A minibinder against the ATPase subunit of a Parageobacillus toebii sugar transporter

A phenylalanine on a short helix, beside a methionine-rich strand, marks the binding site on this ABC-type sugar transport ATPase subunit from Parageobacillus toebii. All structures and effects on binding described here come from computation, not experiment.

Target: MTMADRMMVLHEEISQQIGVPLDVYNHPNNTFVASFIGFPPMNLVEAKVSENTLFLNYERAIRFSNSSLLLPEQVIVGVRPEHIHLVPSQDEYFIATVVNVEILGTETLVTFQLTKRTHWIARWNGQWNIQVGERIPLVIDEANIVFFDDHGFRLPYPISSHTMSGEGKR

Starting 72-residue binder: ESAYDLIPNKRLTRAELRELVARFLSEGNAEDPEVESKRQGDEILTAVRVRGSDGEPSYTADEVLAMIDAAQ

Predicted structure:
């Protein structure tokens, strides 16, 4: 096996995570790592959970398809910018207002208002003609949501992908 | 097994940190260490990245610790 690149994340003298950079990116152990690794940082928002619905700051509800998972009543929801998509149809999406658009070479960063106090960023390939103030239909890739407890530690959580259930890692 | 299962979330003494860094460097014949820190409020997070290689390690644990100290 060729020697893979590795990274170690420290908070002062407290080790937070060691691993292959892609694993640290996709599976940050806590919200500090999530906010530190990646550009833009992972999008985060506090949510209350009821069945398959995430209630965001008493302002917005986002329903997701998998209702069989046990989550605590309060979580922090994490979504990487590339896992938020503009949908061509209206089913199972939410509407958000664009507050900034930034083109970085071959990619576009779209900042949108998730709640009155929380903006999230989507990152899409290509140069997109989207205007500030536009209301756009978005969907979150549920398979790639990362949940953290209310202390910011990652929860062991697979959504809807039951066929990948080797997840009982020890 | 996941690589992230290798780290306890606990405060390390300086000696323990040095040992952790030494092991980190030796397990992949680490090359070209890069250290980055970011302040988030009053807290500082530091990332040490290494490229895996089949060659000789470029830096010692003490040198990487010095890079960590300098980045903070």
């Amino acid at each position: 096996m060729t020697m893979a690149d590795r990274m170690m994340v420290l908070h002062e003298e407290i080790s937070q995570q060691i691993g292959v950079p892609l694993d640290v990116y996709n599976h940050p152990n806590n919200t500090f790592v999530a906010s530190f690794i990646g550009f833009p940082p992972m999008n985060l928002v506090e949510a209350k959970v009821s069945e398959n619905t995430l209630f965001l700051n008493y302002e917005r509800a986002i329903r997701f398809s998998n209702s069989s998972l046990l989550l605590p009543e309060q979580v922090i929801v994490g979504v990487r910018p590339e896992h938020i998509h503009l949908v061509p149809s209206q089913d199972e999406y939410f509407i958000a207002t664009v507050v900034n658009v930034e083109i970085l070479g071959t990619e576009t960063l779209v900042t949108f208002q998730l709640t009155k106090r929380t903006h999230w960023i989507a990152r899409w390939n290509g140069q997109w003609n989207i205007q500030v103030g536009e209301r756009i239909p978005l969907v979150i890739d549920e398979a790639n949501i990362v949940f953290f407890d209310d202390h910011g530690f990652r929860l062991p959580y697979p959504i809807s992908s039951h066929t990948m259930s080797g997840e009982g890692k020890r | 097994e996941s690589a992230y299962d290798l780290i306890p979330n606990k405060r390390l003494t300086r000696a323990e940190l040095r040992e952790l860094v030494a092991r980190f460097l030796s397990e992949g014949n680490a090359e070209d260490p890069e250290v980055e820190s970011k302040r988030q409020g009053d807290e500082i997070l530091t990332a040490v990245r290494v490229r895996g290689s089949d060659g000789e390690p470029s830096y010692t644990a003490d040198e990487v610790l010095a890079m960590i100290d300098a980045a903070q």

That phenylalanine is target F36. The binder's second strand pairs with the target's R6–E12 stretch, and its first helix lies over target M8, L10 and I18. Below, substituted positions are the binder's, and the residues they contact are the target's. Each mutant is compared with the working design, the best so far.

(1) The substitutions are Y to E at position 4, S to A at 37 and Q to K at 40. Loop residue Y4 rests on R154, while first-strand S37 grazes F36 and Q40 meets S35. Computed binding goes up, and all three are retained. E4 now lies against I18, and A37 and K40 make no steady contact. The loop may sit better, but no single substitution can be credited.

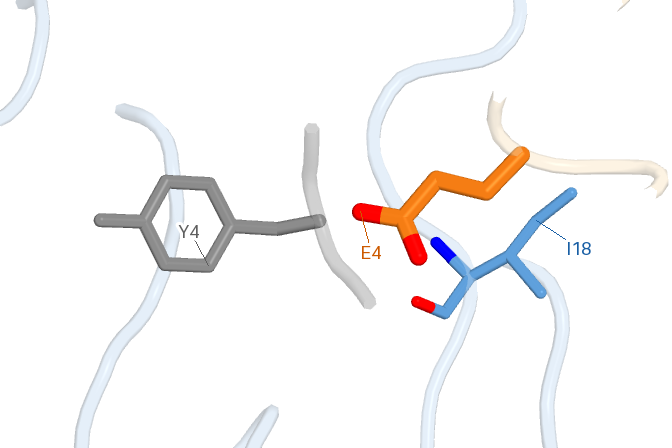
Y to E at position 4 beside target I18, with the old binder overlaid on the new pose (old side chain gray, new orange, target blue). The close-ups each come from a single predicted structure, whose polar contacts are dashed; a bond that most other predictions lack is treated as absent in the text.

(2) F becomes A at position 24, and R becomes M at 51. F24, on the first helix, covers R6, M7, M8 and I18, and loop residue R51 lies against D5. The pair is predicted to weaken binding greatly and is dropped. No reliable pose emerges, plausibly because alanine leaves the ring's broad contact surface uncovered.

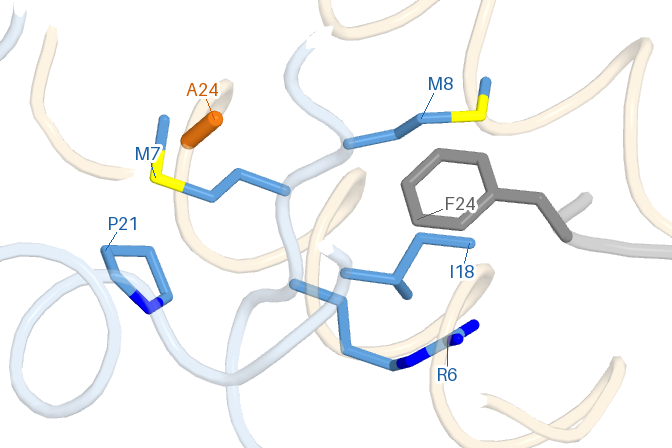
F to A at position 24, overlaid on the earlier pose, with target R6, M7, M8, I18 and P21.

(3) This mutant combines F to Y at position 24, L to K at 45, V to F at 50 and R to S at 51. Besides the F24 and R51 contacts, it alters two on the second strand: L45 against F32 and F36, and V50 against R6. It ranks far worse and is discarded. Its placement is uncertain, and a charge facing two aromatic rings is one possible cause.

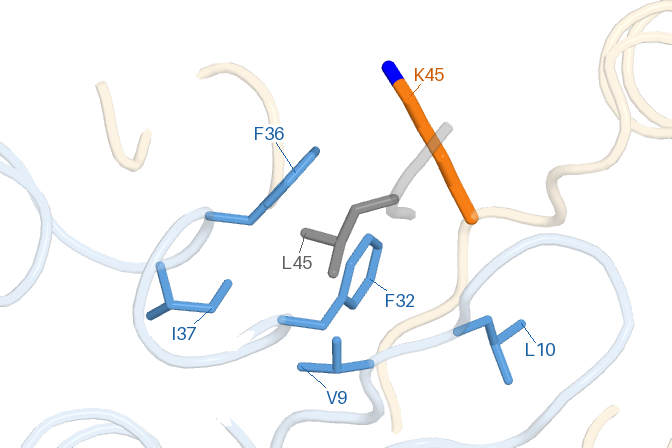
L to K at position 45, overlaid on the earlier pose, with target V9, L10, F32, F36 and I37.

(4) E returns to Y at position 4, with A to E at 22 and I to L at 44. E4 touches I18, helical A22 has no steady partner, and I44 forms a backbone hydrogen bond with E12. Computed binding falls sharply, so none is kept. L44 preserves that bond, E22 makes no steady contact, and Y4 only brushes I18 and N29. These small differences hardly explain the drop.

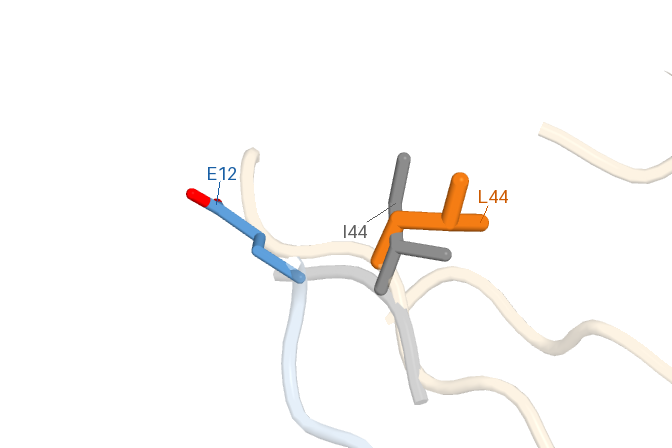
I to L at position 44, with target E12.

(5) The substitutions are A to I at position 3, E to S at 4, F to N at 24 and E to A at 27. A3 grazes I18, E4 rests on it, and both F24 and loop residue E27 make backbone hydrogen bonds to R6. The set is predicted to be strongly deleterious and is rejected. The model finds no dependable pose; small, polar asparagine probably cannot replace the ring over M7 and M8.

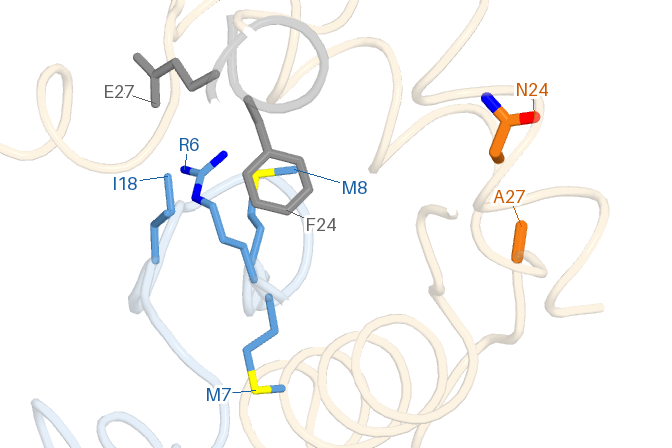
F to N at position 24 and E to A at 27, overlaid on the earlier pose, with target R6, M7, M8 and I18.

(6) F to Y at position 24, on the M8 patch, accompanies D to Q at 54, a loop site that skims M1 and M3. The mutant ranks far worse and is set aside. Again the pose is unresolved. Since D54 is peripheral, suspicion falls on tyrosine's hydroxyl, which may not fit this largely nonpolar spot.

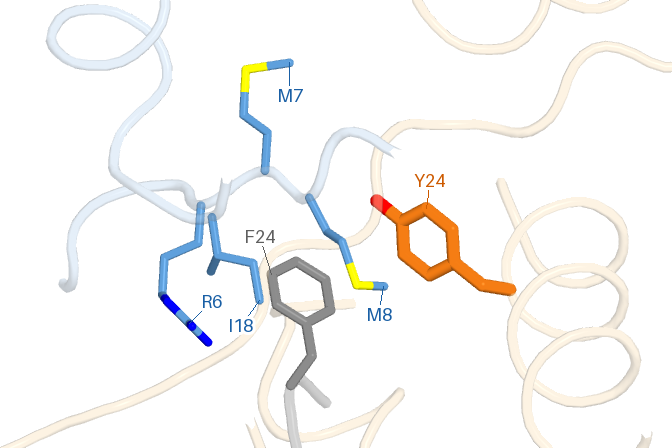
F to Y at position 24, overlaid on the earlier pose, with target R6, M7, M8 and I18.

(7) The second strand receives T to I at position 46 and A to I at 47. T46 pairs with L10 through the backbone, and A47 scarcely reaches M7 and M8. The substitutions are predicted to strengthen binding and join the working design. I46 adds side-chain contact with L10, and I47 meets M7 and I37. Binder R11 gains a salt bridge and hydrogen bond to E12, although binder E43 nears that like charge and I44 loses its backbone bond. Isoleucine favors strands and probably covers these hydrophobic residues better.

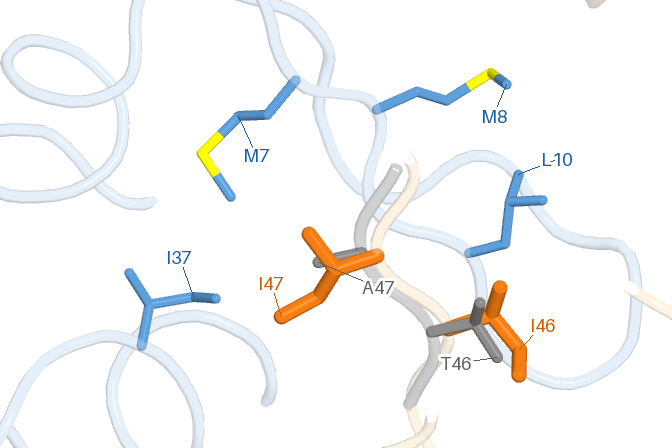
T to I at position 46 and A to I at 47, with target M7, M8, L10 and I37.

(8) L becomes I at position 20, V becomes I at 48, and R becomes F at 51. Helical L20 and strand residue V48 both touch M8, and R51 touches D5. Computed binding goes down, and the working design stands. Both isoleucines still meet M8, F51 shifts to M3 and A4, and binder R49 and V50 gain contacts with A4 and D5. The contacts do not explain the loss, though crowding around M8 is conceivable.

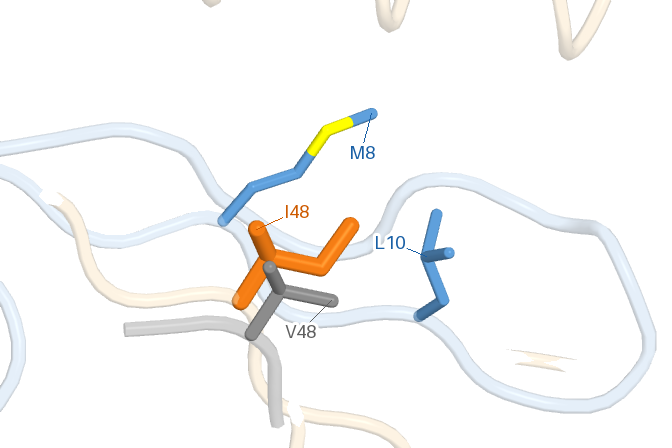
V to I at position 48, with target M8 and L10.

(9) Here K becomes R at position 10, R becomes P at 39, and L becomes H at 45. Loop residue K10 brushes E13 and I14, R39 brushes F36, and L45 sits against V9, F32 and F36. The combination is predicted to impair binding severely and is dropped. No trustworthy pose results. Proline may disrupt the first strand, and histidine may be too polar for leucine's place.

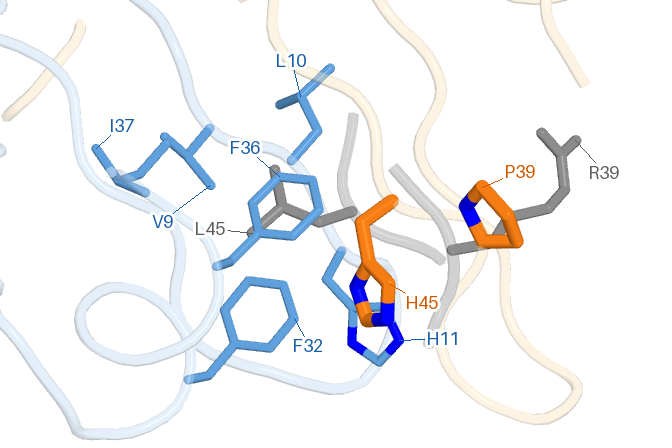
L to H at position 45 and R to P at 39, with target V9, L10, H11, F32, F36 and I37.

(10) This mutant carries E to D at position 4, L to Q at 45 and V to I at 48, sites facing I18, the F36 patch and M8, respectively. It ranks worse and is not retained. Q45 and I48 keep their partners, but D4 barely reaches I18, binder E43 loses F32, and binder I47 loses M7. A polar amide may occupy the aromatic patch less favorably than leucine.

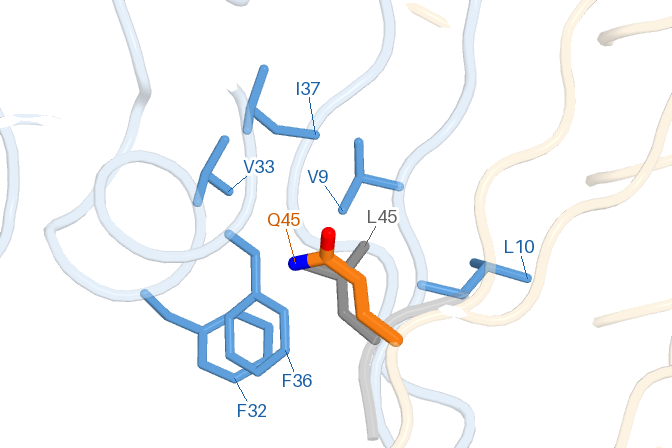
L to Q at position 45, with target V9, L10, F32, V33, F36 and I37.

(11) The substitutions are R to Y at position 11, F to G at 24, L to F at 25 and R to Q at 49. R11 forms salt bridges with E12 and E13, F24 covers the M8 patch, and L25 and R49 graze R6. Computed binding drops steeply, and the mutant is discarded. It has no well-defined pose, plausibly because both the charge pairing and the ring at 24 are gone.

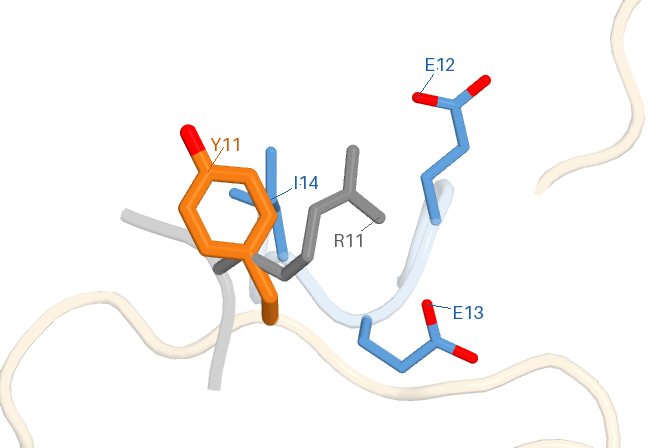
R to Y at position 11, overlaid on the earlier pose, with target E12, E13 and I14.

(12) I to V at position 44 is paired with R to F at 49. I44 lightly touches L10, H11 and F32, and R49 skims R6 and M7. The pair is predicted to be neutral and is not adopted. V44 remains marginal, while F49 meets D5 and P21 and binder K38 loses its hydrogen bond to F36. Gain and loss may cancel.

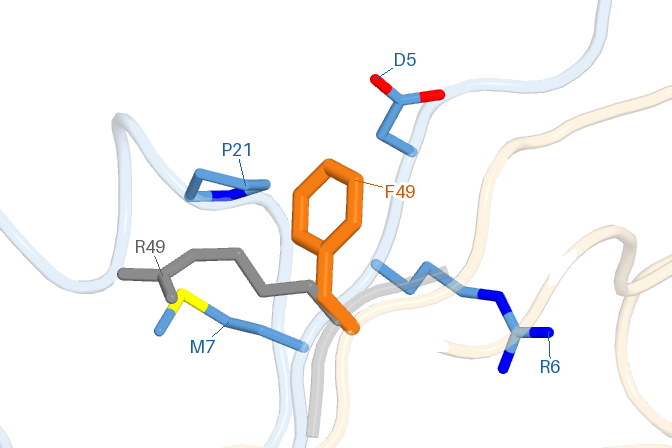
R to F at position 49, with target D5, R6, M7 and P21.

(13) N becomes G at position 9, S becomes R at 26, I becomes V at 44, and S becomes G at 53. N9 grazes I14 and F153, helical S26 has no steady partner, I44 skims L10, H11 and F32, and S53 brushes M1 and M3. The set is predicted to improve binding and is carried forward. None of the new residues makes a firm contact, so the interface offers no explanation; the glycines might ease loop geometry.

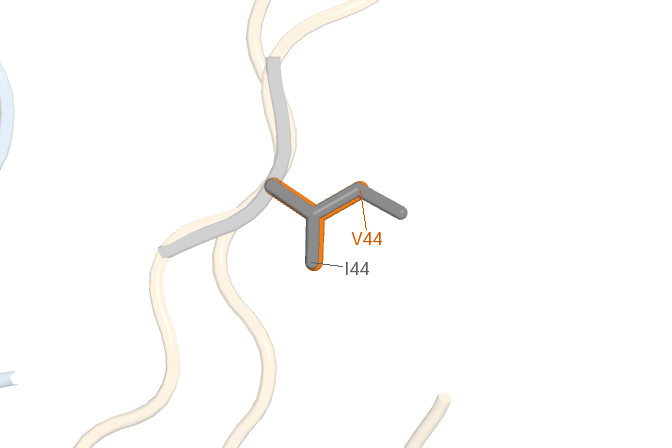
I to V at position 44, with no target residue near enough to draw.

(14) Two loop sites change, E to L at position 4 and L to M at 12. E4 rests on I18, and L12 pairs with the E13 backbone. Computed binding is essentially unchanged, and neither is kept. M12 holds that bond and adds I14 and S15, and binder I7 gains N30, but L4 leaves I18 and only grazes T31. The effects may offset each other.

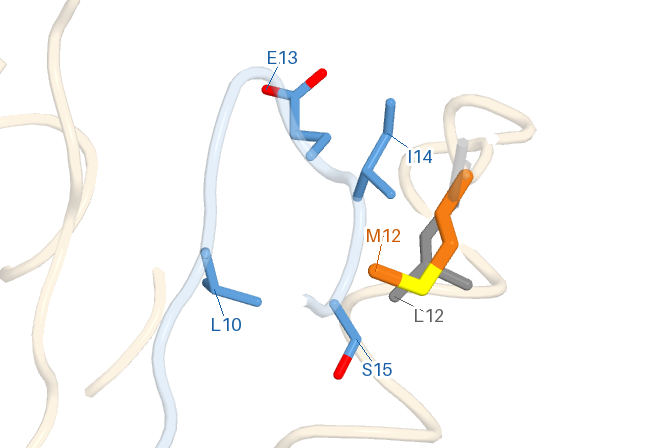
L to M at position 12, with target L10, E13, I14 and S15.

(15) The substitutions are P to I at position 8, V to F at 44 and G to L at 53. P8 has no steady contact, V44 skims L10 and H11, and G53 skims M3. The mutant ranks far worse and is rejected. The new side chains barely engage. Binder G9 and R11 gain S15 and I14, but binder K38, E43 and V48 lose packing on F36, F32 and M8, suggesting a shift away from the central patches.

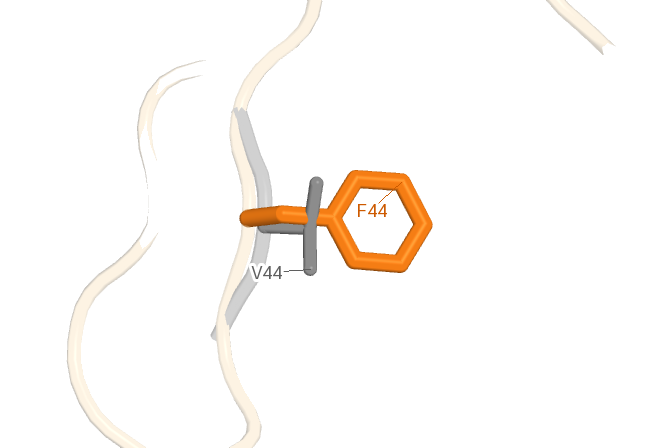
V to F at position 44, with no target residue near enough to draw.

(16) E becomes F at position 43, I becomes L at 46, and T becomes S at 60. Strand residue E43 hydrogen-bonds to H11 and touches F32 and F36, close to the like-charged E12; I46 lies on L10, and T60 has no steady contact. The set is predicted to be highly deleterious and is dropped. The pose is indeterminate. Losing the H11 bond, or strand-favoring isoleucine, may outweigh any relief of charge repulsion.

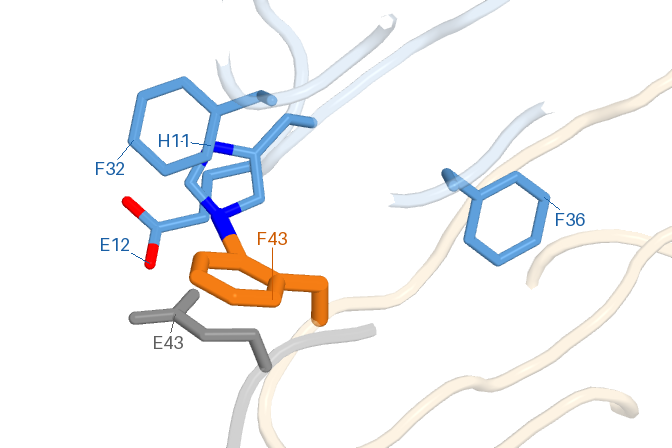
E to F at position 43, with target H11, E12, F32 and F36.

(17) K to L at position 10 accompanies R to E at 39. K10 brushes E13 and I14, and R39 brushes F36. Computed binding goes down, and neither is retained. The new residues make the same faint contacts, but binder R11 loses its salt bridge with E13. A more negative binder may suit this acidic loop less well.

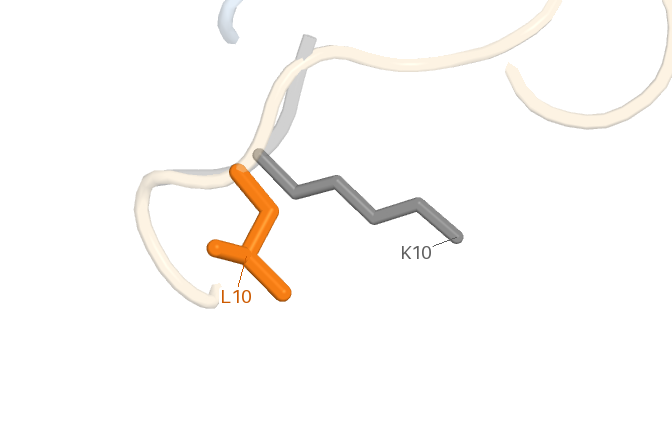
K to L at position 10, with no target residue near enough to draw.

The best design is mutant 13, which also carries the substitutions of mutants 1 and 7. It has a confidently modelled interface and is predicted to bind far better than the starting design.

Final binder: ESAEDLIPGKRLTRAELRELVARFLREGNAEDPEVEAKRKGDEVLIIVRVRGGDGEPSYTADEVLAMIDAAQ

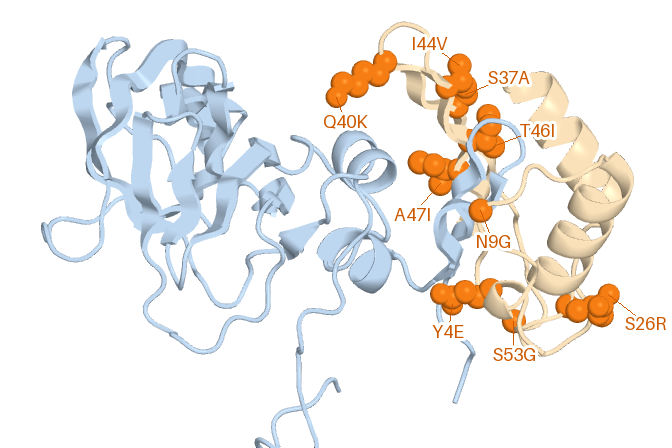
The final complex, with the target pale blue, the binder pale orange and side chains that differ from the start as orange spheres.

The predictions favor a binder strand paired with the backbone of target R6, M8 and L10, with hydrophobic side chains alongside. On the binder, this means isoleucines at 46 and 47 for target L10, M7 and I37, valine at 48 for M8, and leucine at 45 for V9, F32 and F36. They also favor phenylalanine at 24 over target R6, M7, M8 and I18, arginine at 11 for E12 and E13, and glutamate at 43 for H11. They disfavor replacing F24, even with tyrosine, as well as polar residues at 45, isoleucine at 48, leucine or phenylalanine at 44, and removing positive charge near the acidic loop. Because every mutant combines substitutions, these single-position preferences remain inferences.